Client: The target is a DUF4879 domain-containing protein from Clostridia, possibly just one domain of it.

Target sequence: MTVGSVSFAAPAAPLTDVMVYAVGSEQYGQYEYLDYDQIRTVEDHGGDPFYIVTADYGYSRQSSRIAKLNGIKLDYIGTEDIDTNGDSIVDVFLHYWDASGQTGGEFTYQATSENAPWNTYSDSIIIR

Starting minibinder: QRSLREYLASLPAGASSLASFFIHIENPELLEKIVERMVARAKSPEEAEEIREAGEEAKAARPTPEQIAELLRELEEERQRRRQ

Predicted structure:
Amino acid sequence: MTVGSVSFAAPAAPLTDVMVYAVGSEQYGQYEYLDYDQIRTVEDHGGDPFYIVTADYGYSRQSSRIAKLNGIKLDYIGTEDIDTNGDSIVDVFLHYWDASGQTGGEFTYQATSENAPWNTYSDSIIIR
Amino acid sequence: QRSLREYLASLPAGASSLASFFIHIENPELLEKIVERMVARAKSPEEAEEIREAGEEAKAARPTPEQIAELLRELEEERQRRRQ
């Protein structure tokens, strides 16, 4: 008899990394998707709409998620849960942050793992 | 199999630029939240209607969850290669 008939009671996977995944804005007219080590957008961004998407690899504590543009916190809009390997276990979380009405600058994001070992990860990018 | 970037790049040039902000969003509640925030900032009823229409158009043309997962898998593979 397998215990798997039931419960996904194990603690959620710890956070192992974050990244700035995409930036979309009126000025560019679509989303620019970022490479893993990218430190500056290729395109100029700003206007309304203007959204920045961060990815958490694993579970972070909601209150620990801090996104700032030019040192000013952005409104959190929502999260899209992604199962990257098709096993019905969500392993990546895309968080949407509203920067509408602003122009580019330094974007920073950090989040702390919900579960042990409670590491904090961060990423940043210069948005042109 | 195409990545999400290649899929989005293949959309017609005449597609509404507003649809590009909605098209990869799989979660309908999140899509509606973003649409509502943009509608609340619309400068005219005509602009509000254009935003709503773009949201509906994106629902119909949305990339599949598999396409979104493919892009994320590619990014994860890149991250793991850098660890080695």

Consultant: All structures and binding outcomes here are predictions, with no measured affinities behind them.

Client: What happens when the binder takes F22I, H24G and N27F?

Consultant: Computed binding is about the same, so the starting design remains the parent sequence. G24 gives up the histidine's hydrogen bond to target Y33. F27 keeps a backbone hydrogen bond to target E80 and now leans against E80 and D81. Position 22 has no steady contact either way.

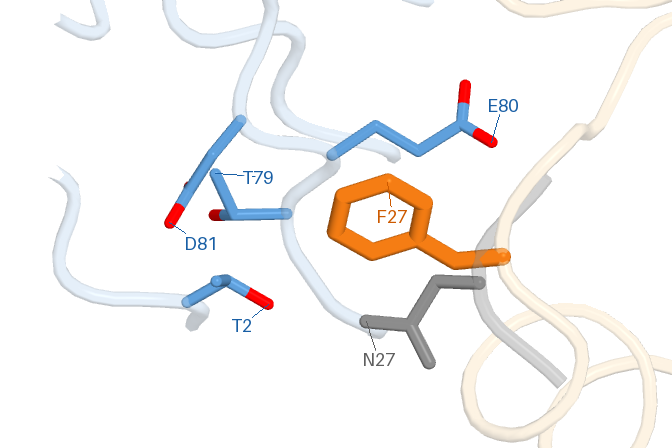
N27F beside target T79, E80 and D81, with the old side chain gray, the new one orange and target residues blue. Each close-up shows one of several predicted models, with close polar atoms joined by dashes; the text follows the consensus of the predictions, so the two can differ.

Client: And H24W, K33V and L75I?

Consultant: They are predicted to be harmless, without displacing the parent. W24 still touches target Y31 but makes no hydrogen bond. V33 stays against target I77 without the lysine's bond to its backbone, and I75 trades target M19 and Y21 for Y33.

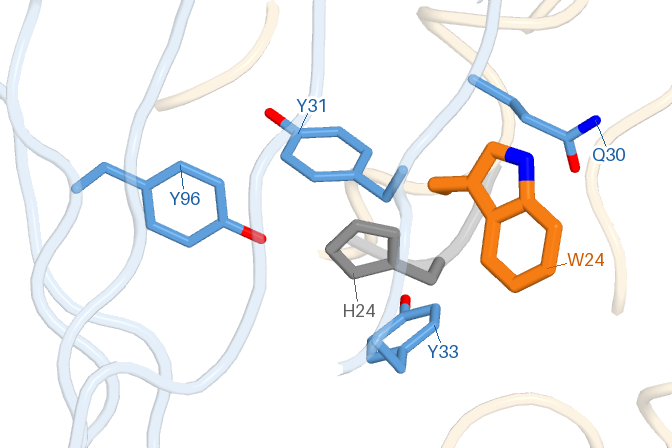
H24W with target Q30, Y31, Y33 and Y96.

Client: What about H24F with K33G?

Consultant: Predicted affinity holds level, and the parent stays. F24 rests against target Y33, while G33 lets go of target I77. Neither the binder's loop histidine nor its helix 3 lysine appears essential.

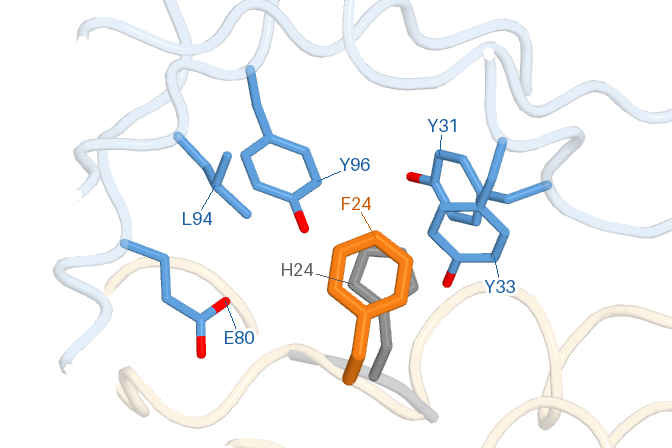
H24F near target Y31, Y33 and Y96.

Client: How does L8G with R41D fare?

Consultant: Computed binding goes down, and with no reliable pose the new contacts are unknown. In the parent, L8 touches target Y33 and R41 forms salt bridges with target D48 and D98. An aspartate could repel those acids, and glycine could loosen helix 1.

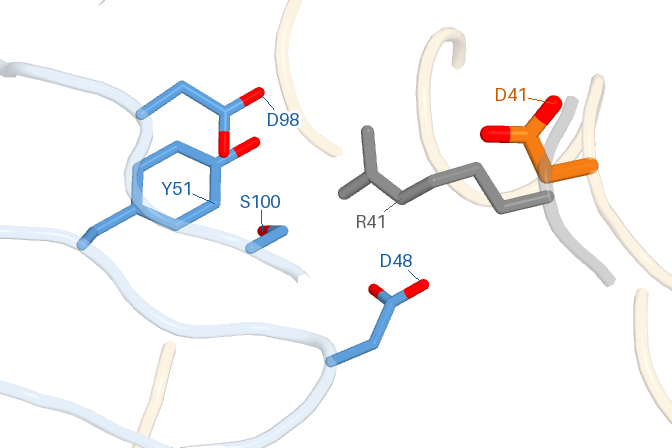
R41D with target D48, Y51, D98 and S100.

Client: What do F21K and A69K do?

Consultant: The pair is predicted to be harmful, again without a trustworthy pose. The parent's F21, on helix 2, nestles among target G24, S25, Y31 and P49, and A69 meets target T84. A charged lysine may suit that largely uncharged patch poorly, though either mutation could be responsible.

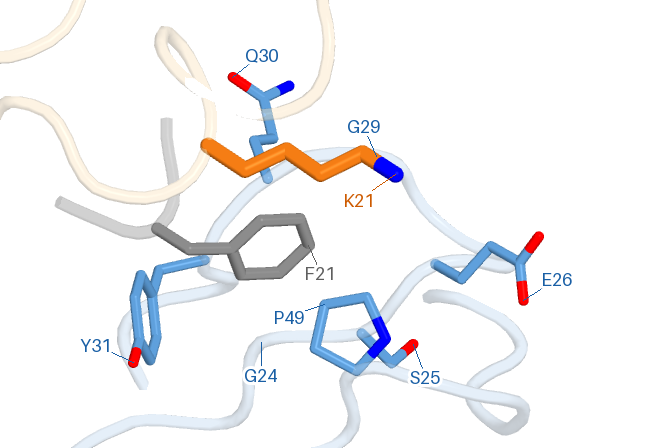
F21K among target G24, S25, Y31 and P49.

Client: And H24P with E26Q, in the loop after helix 2?

Consultant: Predicted affinity is higher, and this variant becomes the parent sequence. P24 only grazes the target. Q26 keeps the backbone hydrogen bond to target E80 without placing a negative charge beside it, and binder N27 and I34 gain contacts with target E80 and I77. Proline may stiffen the loop, but the two effects cannot be separated.

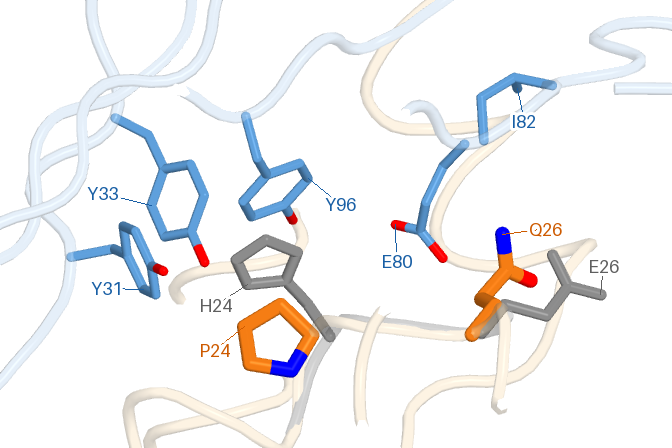
H24P and E26Q near target Y31, Y33 and E80.

Client: What follows from L8E, R73K and R82G?

Consultant: Computed binding hardly moves, so they are not kept. In order, they give up contact with target Y33, a hydrogen bond to target T84's backbone and a salt bridge with target D37. Those interactions seem dispensable.

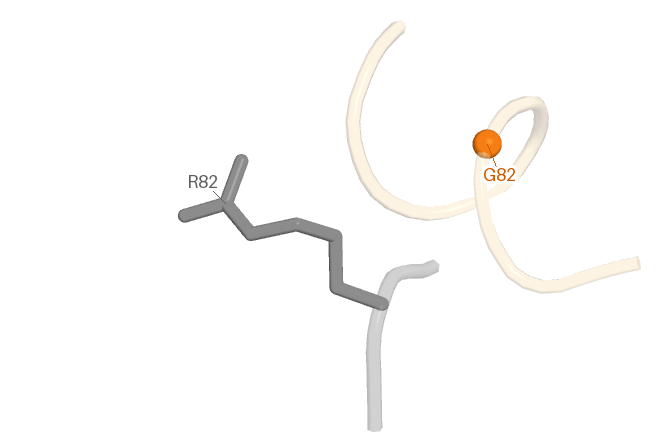
R82G, with the old binder overlaid on the new pose and no target residue near enough to draw.

Client: How about Y7E and E76R?

Consultant: They are predicted to be helpful, and both enter the parent sequence. R76 lies against target Y57, which the glutamate only brushed. Position 7 has no steady contact, but nearby binder R5 settles against target Y33, L34 and D35. Arginine plausibly suits this acidic target, although its share of the gain is unknown.

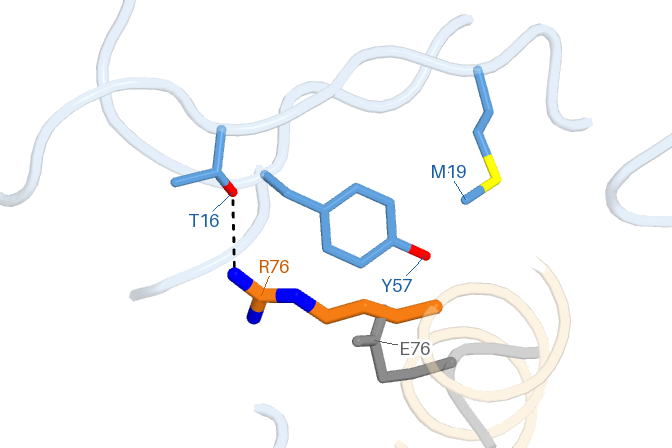
E76R with target T16, M19 and Y57.

Client: What about P12H, L72F and R76Q?

Consultant: Predicted affinity is lower. H12 and Q76 keep their predecessors' partners, target Q30 and Y57. F72 occupies the leucine's site among target Y21, I82, T84, V92 and L94 and reaches target A55, but loses a backbone hydrogen bond to Y57. The ring may be too bulky, or the charge at 76 may be missed.

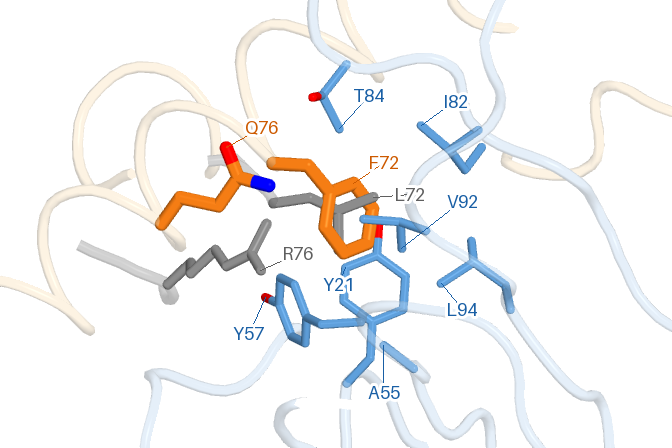
L72F and R76Q near target Y21, Y57, I82 and V92.

Client: And A9V, F21L, R41Y and R79Y together?

Consultant: Computed binding falls. Y41 loses the salt bridges to target D48 and D98, and Y79 those to target D17 and D123. L21 stays in the phenylalanine's patch but no longer reaches target Y51, while V9 only skims the surface. The lost charge pairs are the likeliest explanation.

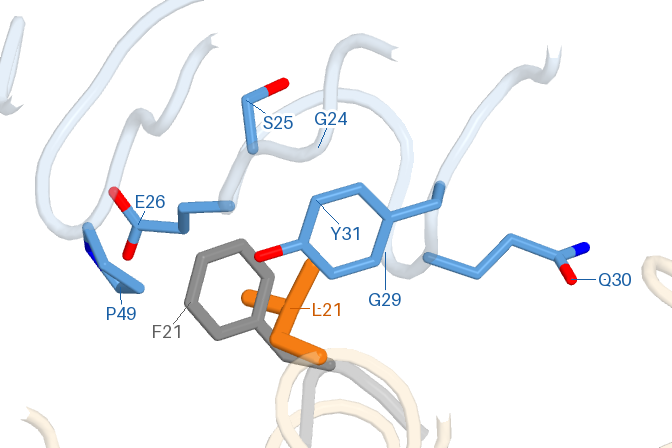
F21L among target G24, S25, Y31 and P49.

Client: What do L30Q, E78S and R79K give?

Consultant: This set is predicted to be harmless, and the parent is unchanged. K79 retains the salt bridge to target D17, though not D123, so a positive charge may be enough. Q30 loses target I77 but stays against target G78, E80 and Y96 and hydrogen-bonds to target T79's backbone. S78 still touches target Y36.

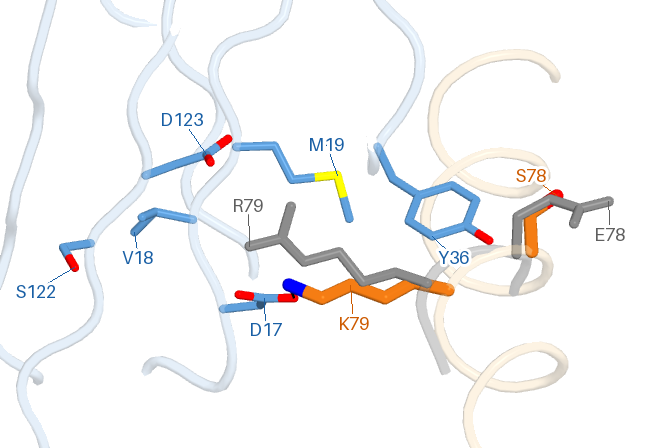
R79K and E78S near target D17, Y36 and D123.

Client: How does R41M with I68E turn out?

Consultant: Predicted affinity drops. M41 touches target D48 and S100 but cannot form the arginine's salt bridges. E68, replacing a loosely engaged isoleucine, hydrogen-bonds to target Y21 but sits near the like charge of target E80. Both mutations plausibly worsen the charge match.

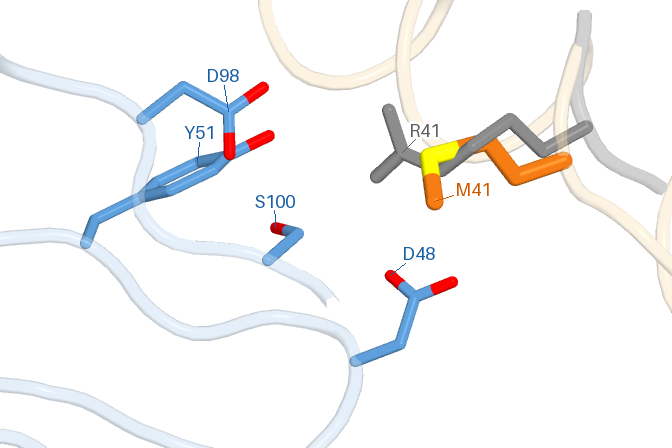
R41M with target D48, Y51, D98 and S100.

Client: What about A9F, R37Y and E78D?

Consultant: The combination is predicted to be harmful. R37 on helix 3 pairs with target D75 and D98, whereas Y37 offers only contact and a hydrogen bond with D98. D78 brings its charge close to target D35. F9 gains target Y33 as binder L8 loses it. Again, poorer electrostatics may be the cause.

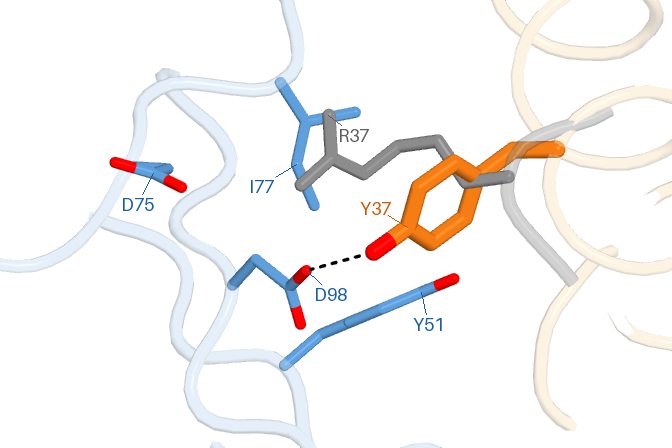
R37Y with target Y51, D75, I77 and D98.

Client: And L30R with E78F?

Consultant: Computed binding goes down sharply. R30 hydrogen-bonds to the backbone of target I77 and T79 but gives up the leucine's packing against target I77, E80 and Y96. F78 touches target Y36, as the glutamate does. Since glutamine is tolerated at 30, arginine's size or charge may matter more than polarity itself.

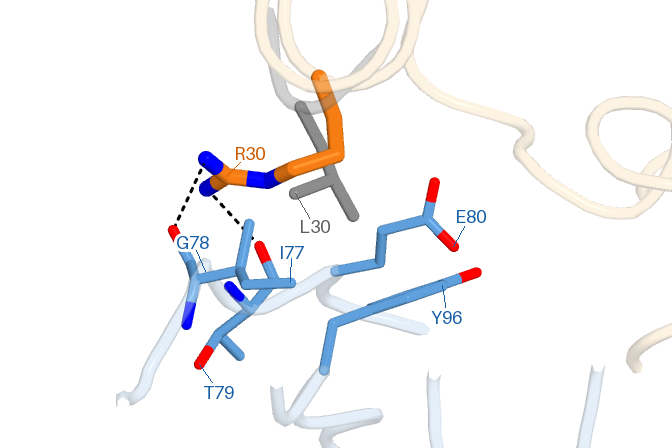
L30R with target I77, G78, T79, E80 and Y96.

Client: What happens with F21L, P24V and A69F?

Consultant: Predicted affinity is much lower. L21 again misses target Y51, while V24 adds contact with target Y33 and F69 with target I82. The contacts do not explain so large a fall, but added contact evidently does not guarantee a gain.

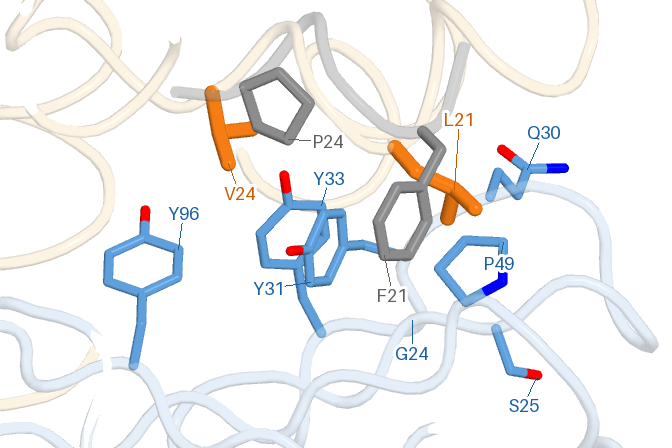
F21L and P24V near target G24, Y31, Y33 and P49.

Client: How about P12A, G55A and A60E?

Consultant: Computed binding goes up greatly, making this the new parent sequence. A12 touches target Q30 just as proline does, and positions 55 and 60 on helix 4 make no steady target contact. Binder F21 gains a backbone hydrogen bond to target Y31, and binder I68 meets target I82. Alanine favors helices more than proline or glycine, so a steadier fold is a reasonable guess.

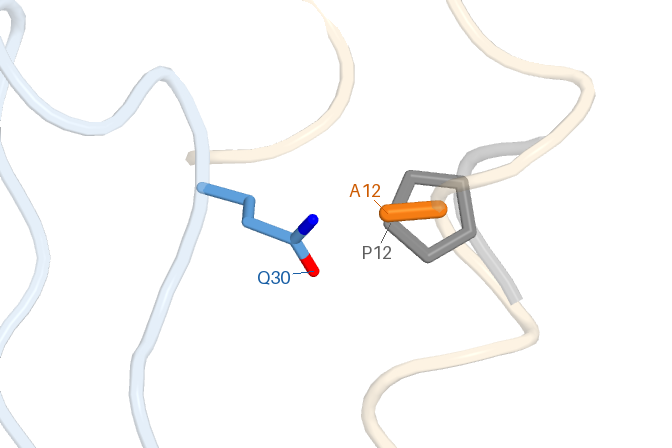
P12A beside target Q30.

Client: What do Q26E, A61N, I68V and E70A do?

Consultant: They are predicted to be helpful, and all pass into the parent sequence. E26 keeps the backbone bond to target E80, V68 stays against target I82, and positions 61 and 70 remain off the interface. Elsewhere, binder R82 and R83 gain salt bridges to target D37 and D17. The cause is unclear, but glutamate's return at 26 cautions against crediting the earlier gain to its removal.

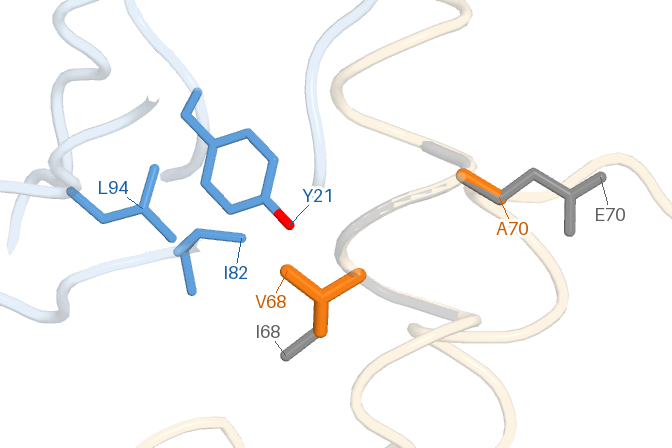
I68V and E70A with target Y21, I82 and L94.

Client: And A69Y, L75F and E78M on helix 5?

Consultant: Predicted affinity is far lower. Y69 reaches target I82 as well as T84, F75 exchanges target Y21 for L34, and M78 keeps target Y36. Binder F21 also loses its backbone bond to target Y31. The larger rings may shift how the binder sits, though no mutation is singled out.

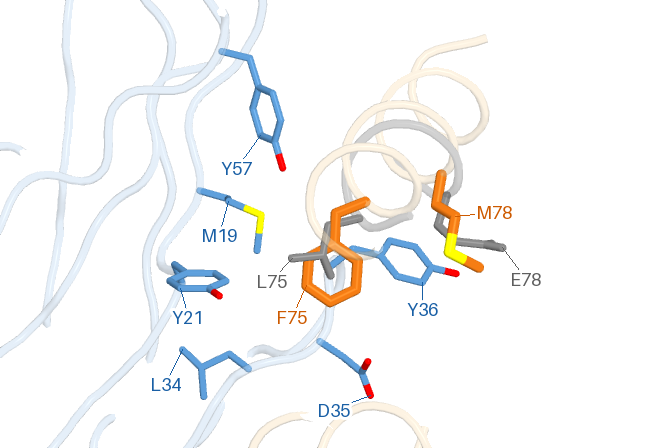
L75F and E78M near target M19, Y21, L34 and Y36.

Client: What about R5K, L30F, R37S and R79M?

Consultant: These are predicted to be very harmful. S37 loses the salt bridges to target D75 and D98, and M79 those to target D17 and D123. K5 still pairs with target D35 but drops the bond to target Y33's backbone, while F30 keeps the leucine's contacts and adds target T79. Removing charge from both acidic patches probably contributes.

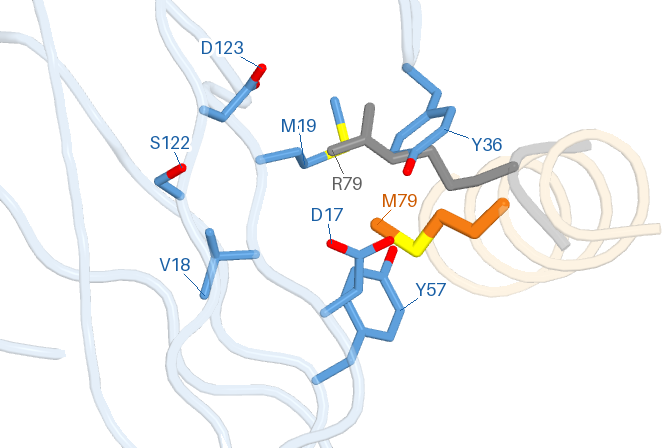
R79M near target D17, M19, Y36 and D123.

Client: Which design comes out best overall?

Consultant: The current parent, with a confidently modelled interface and much higher predicted affinity than the start. It carries Y7E, P12A, H24P, G55A, A60E, A61N, I68V, E70A and E76R, with position 26 back at glutamate.

Final sequence: QRSLREELASLAAGASSLASFFIPIENPELLEKIVERMVARAKSPEEAEEIREAAEEAKENRPTPEQVAALLRELREERQRRRQ

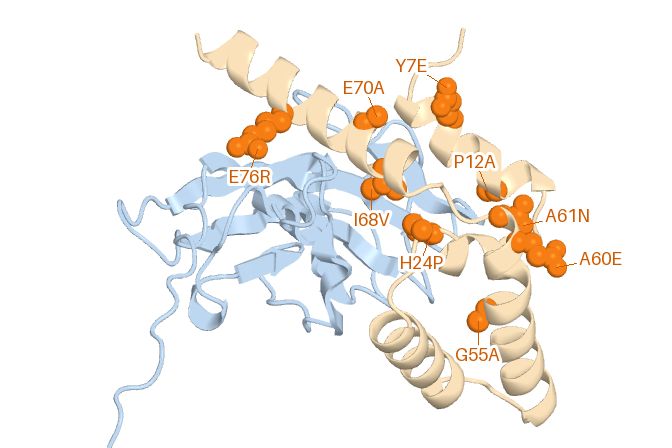
The final complex, with the target pale blue, the binder pale orange and side chains that differ from the start as orange spheres.

Client: So what does this target want from a binder?

Consultant: The predictions favor positive charges facing its acidic patches: binder R37 at target D75 and D98, R41 at target D48 and D98, and arginine or lysine at 79 near target D17. Every variant removing one of those charges has lower computed binding. Binder R5 also pairs with target D35, and R76 lies against target Y57.

They also favor nonpolar side chains of the right size: binder F21 by target G24 and P49, L72 among target Y21, I82 and V92, and leucine or isoleucine at 75. Position 30 accepts leucine or glutamine near target Y96, and 69 does best as alanine. Proline at 24 and helix-friendly alanines at 12 and 55 accompany gains, while binder positions 33, 73 and 82 look forgiving.

The predictions argue against new acids at binder positions 41 and 68, aromatic rings at 30, 69, 72 or 75, and replacing F21. Since every variant combines mutations, these preferences are inferred from patterns rather than established one residue at a time.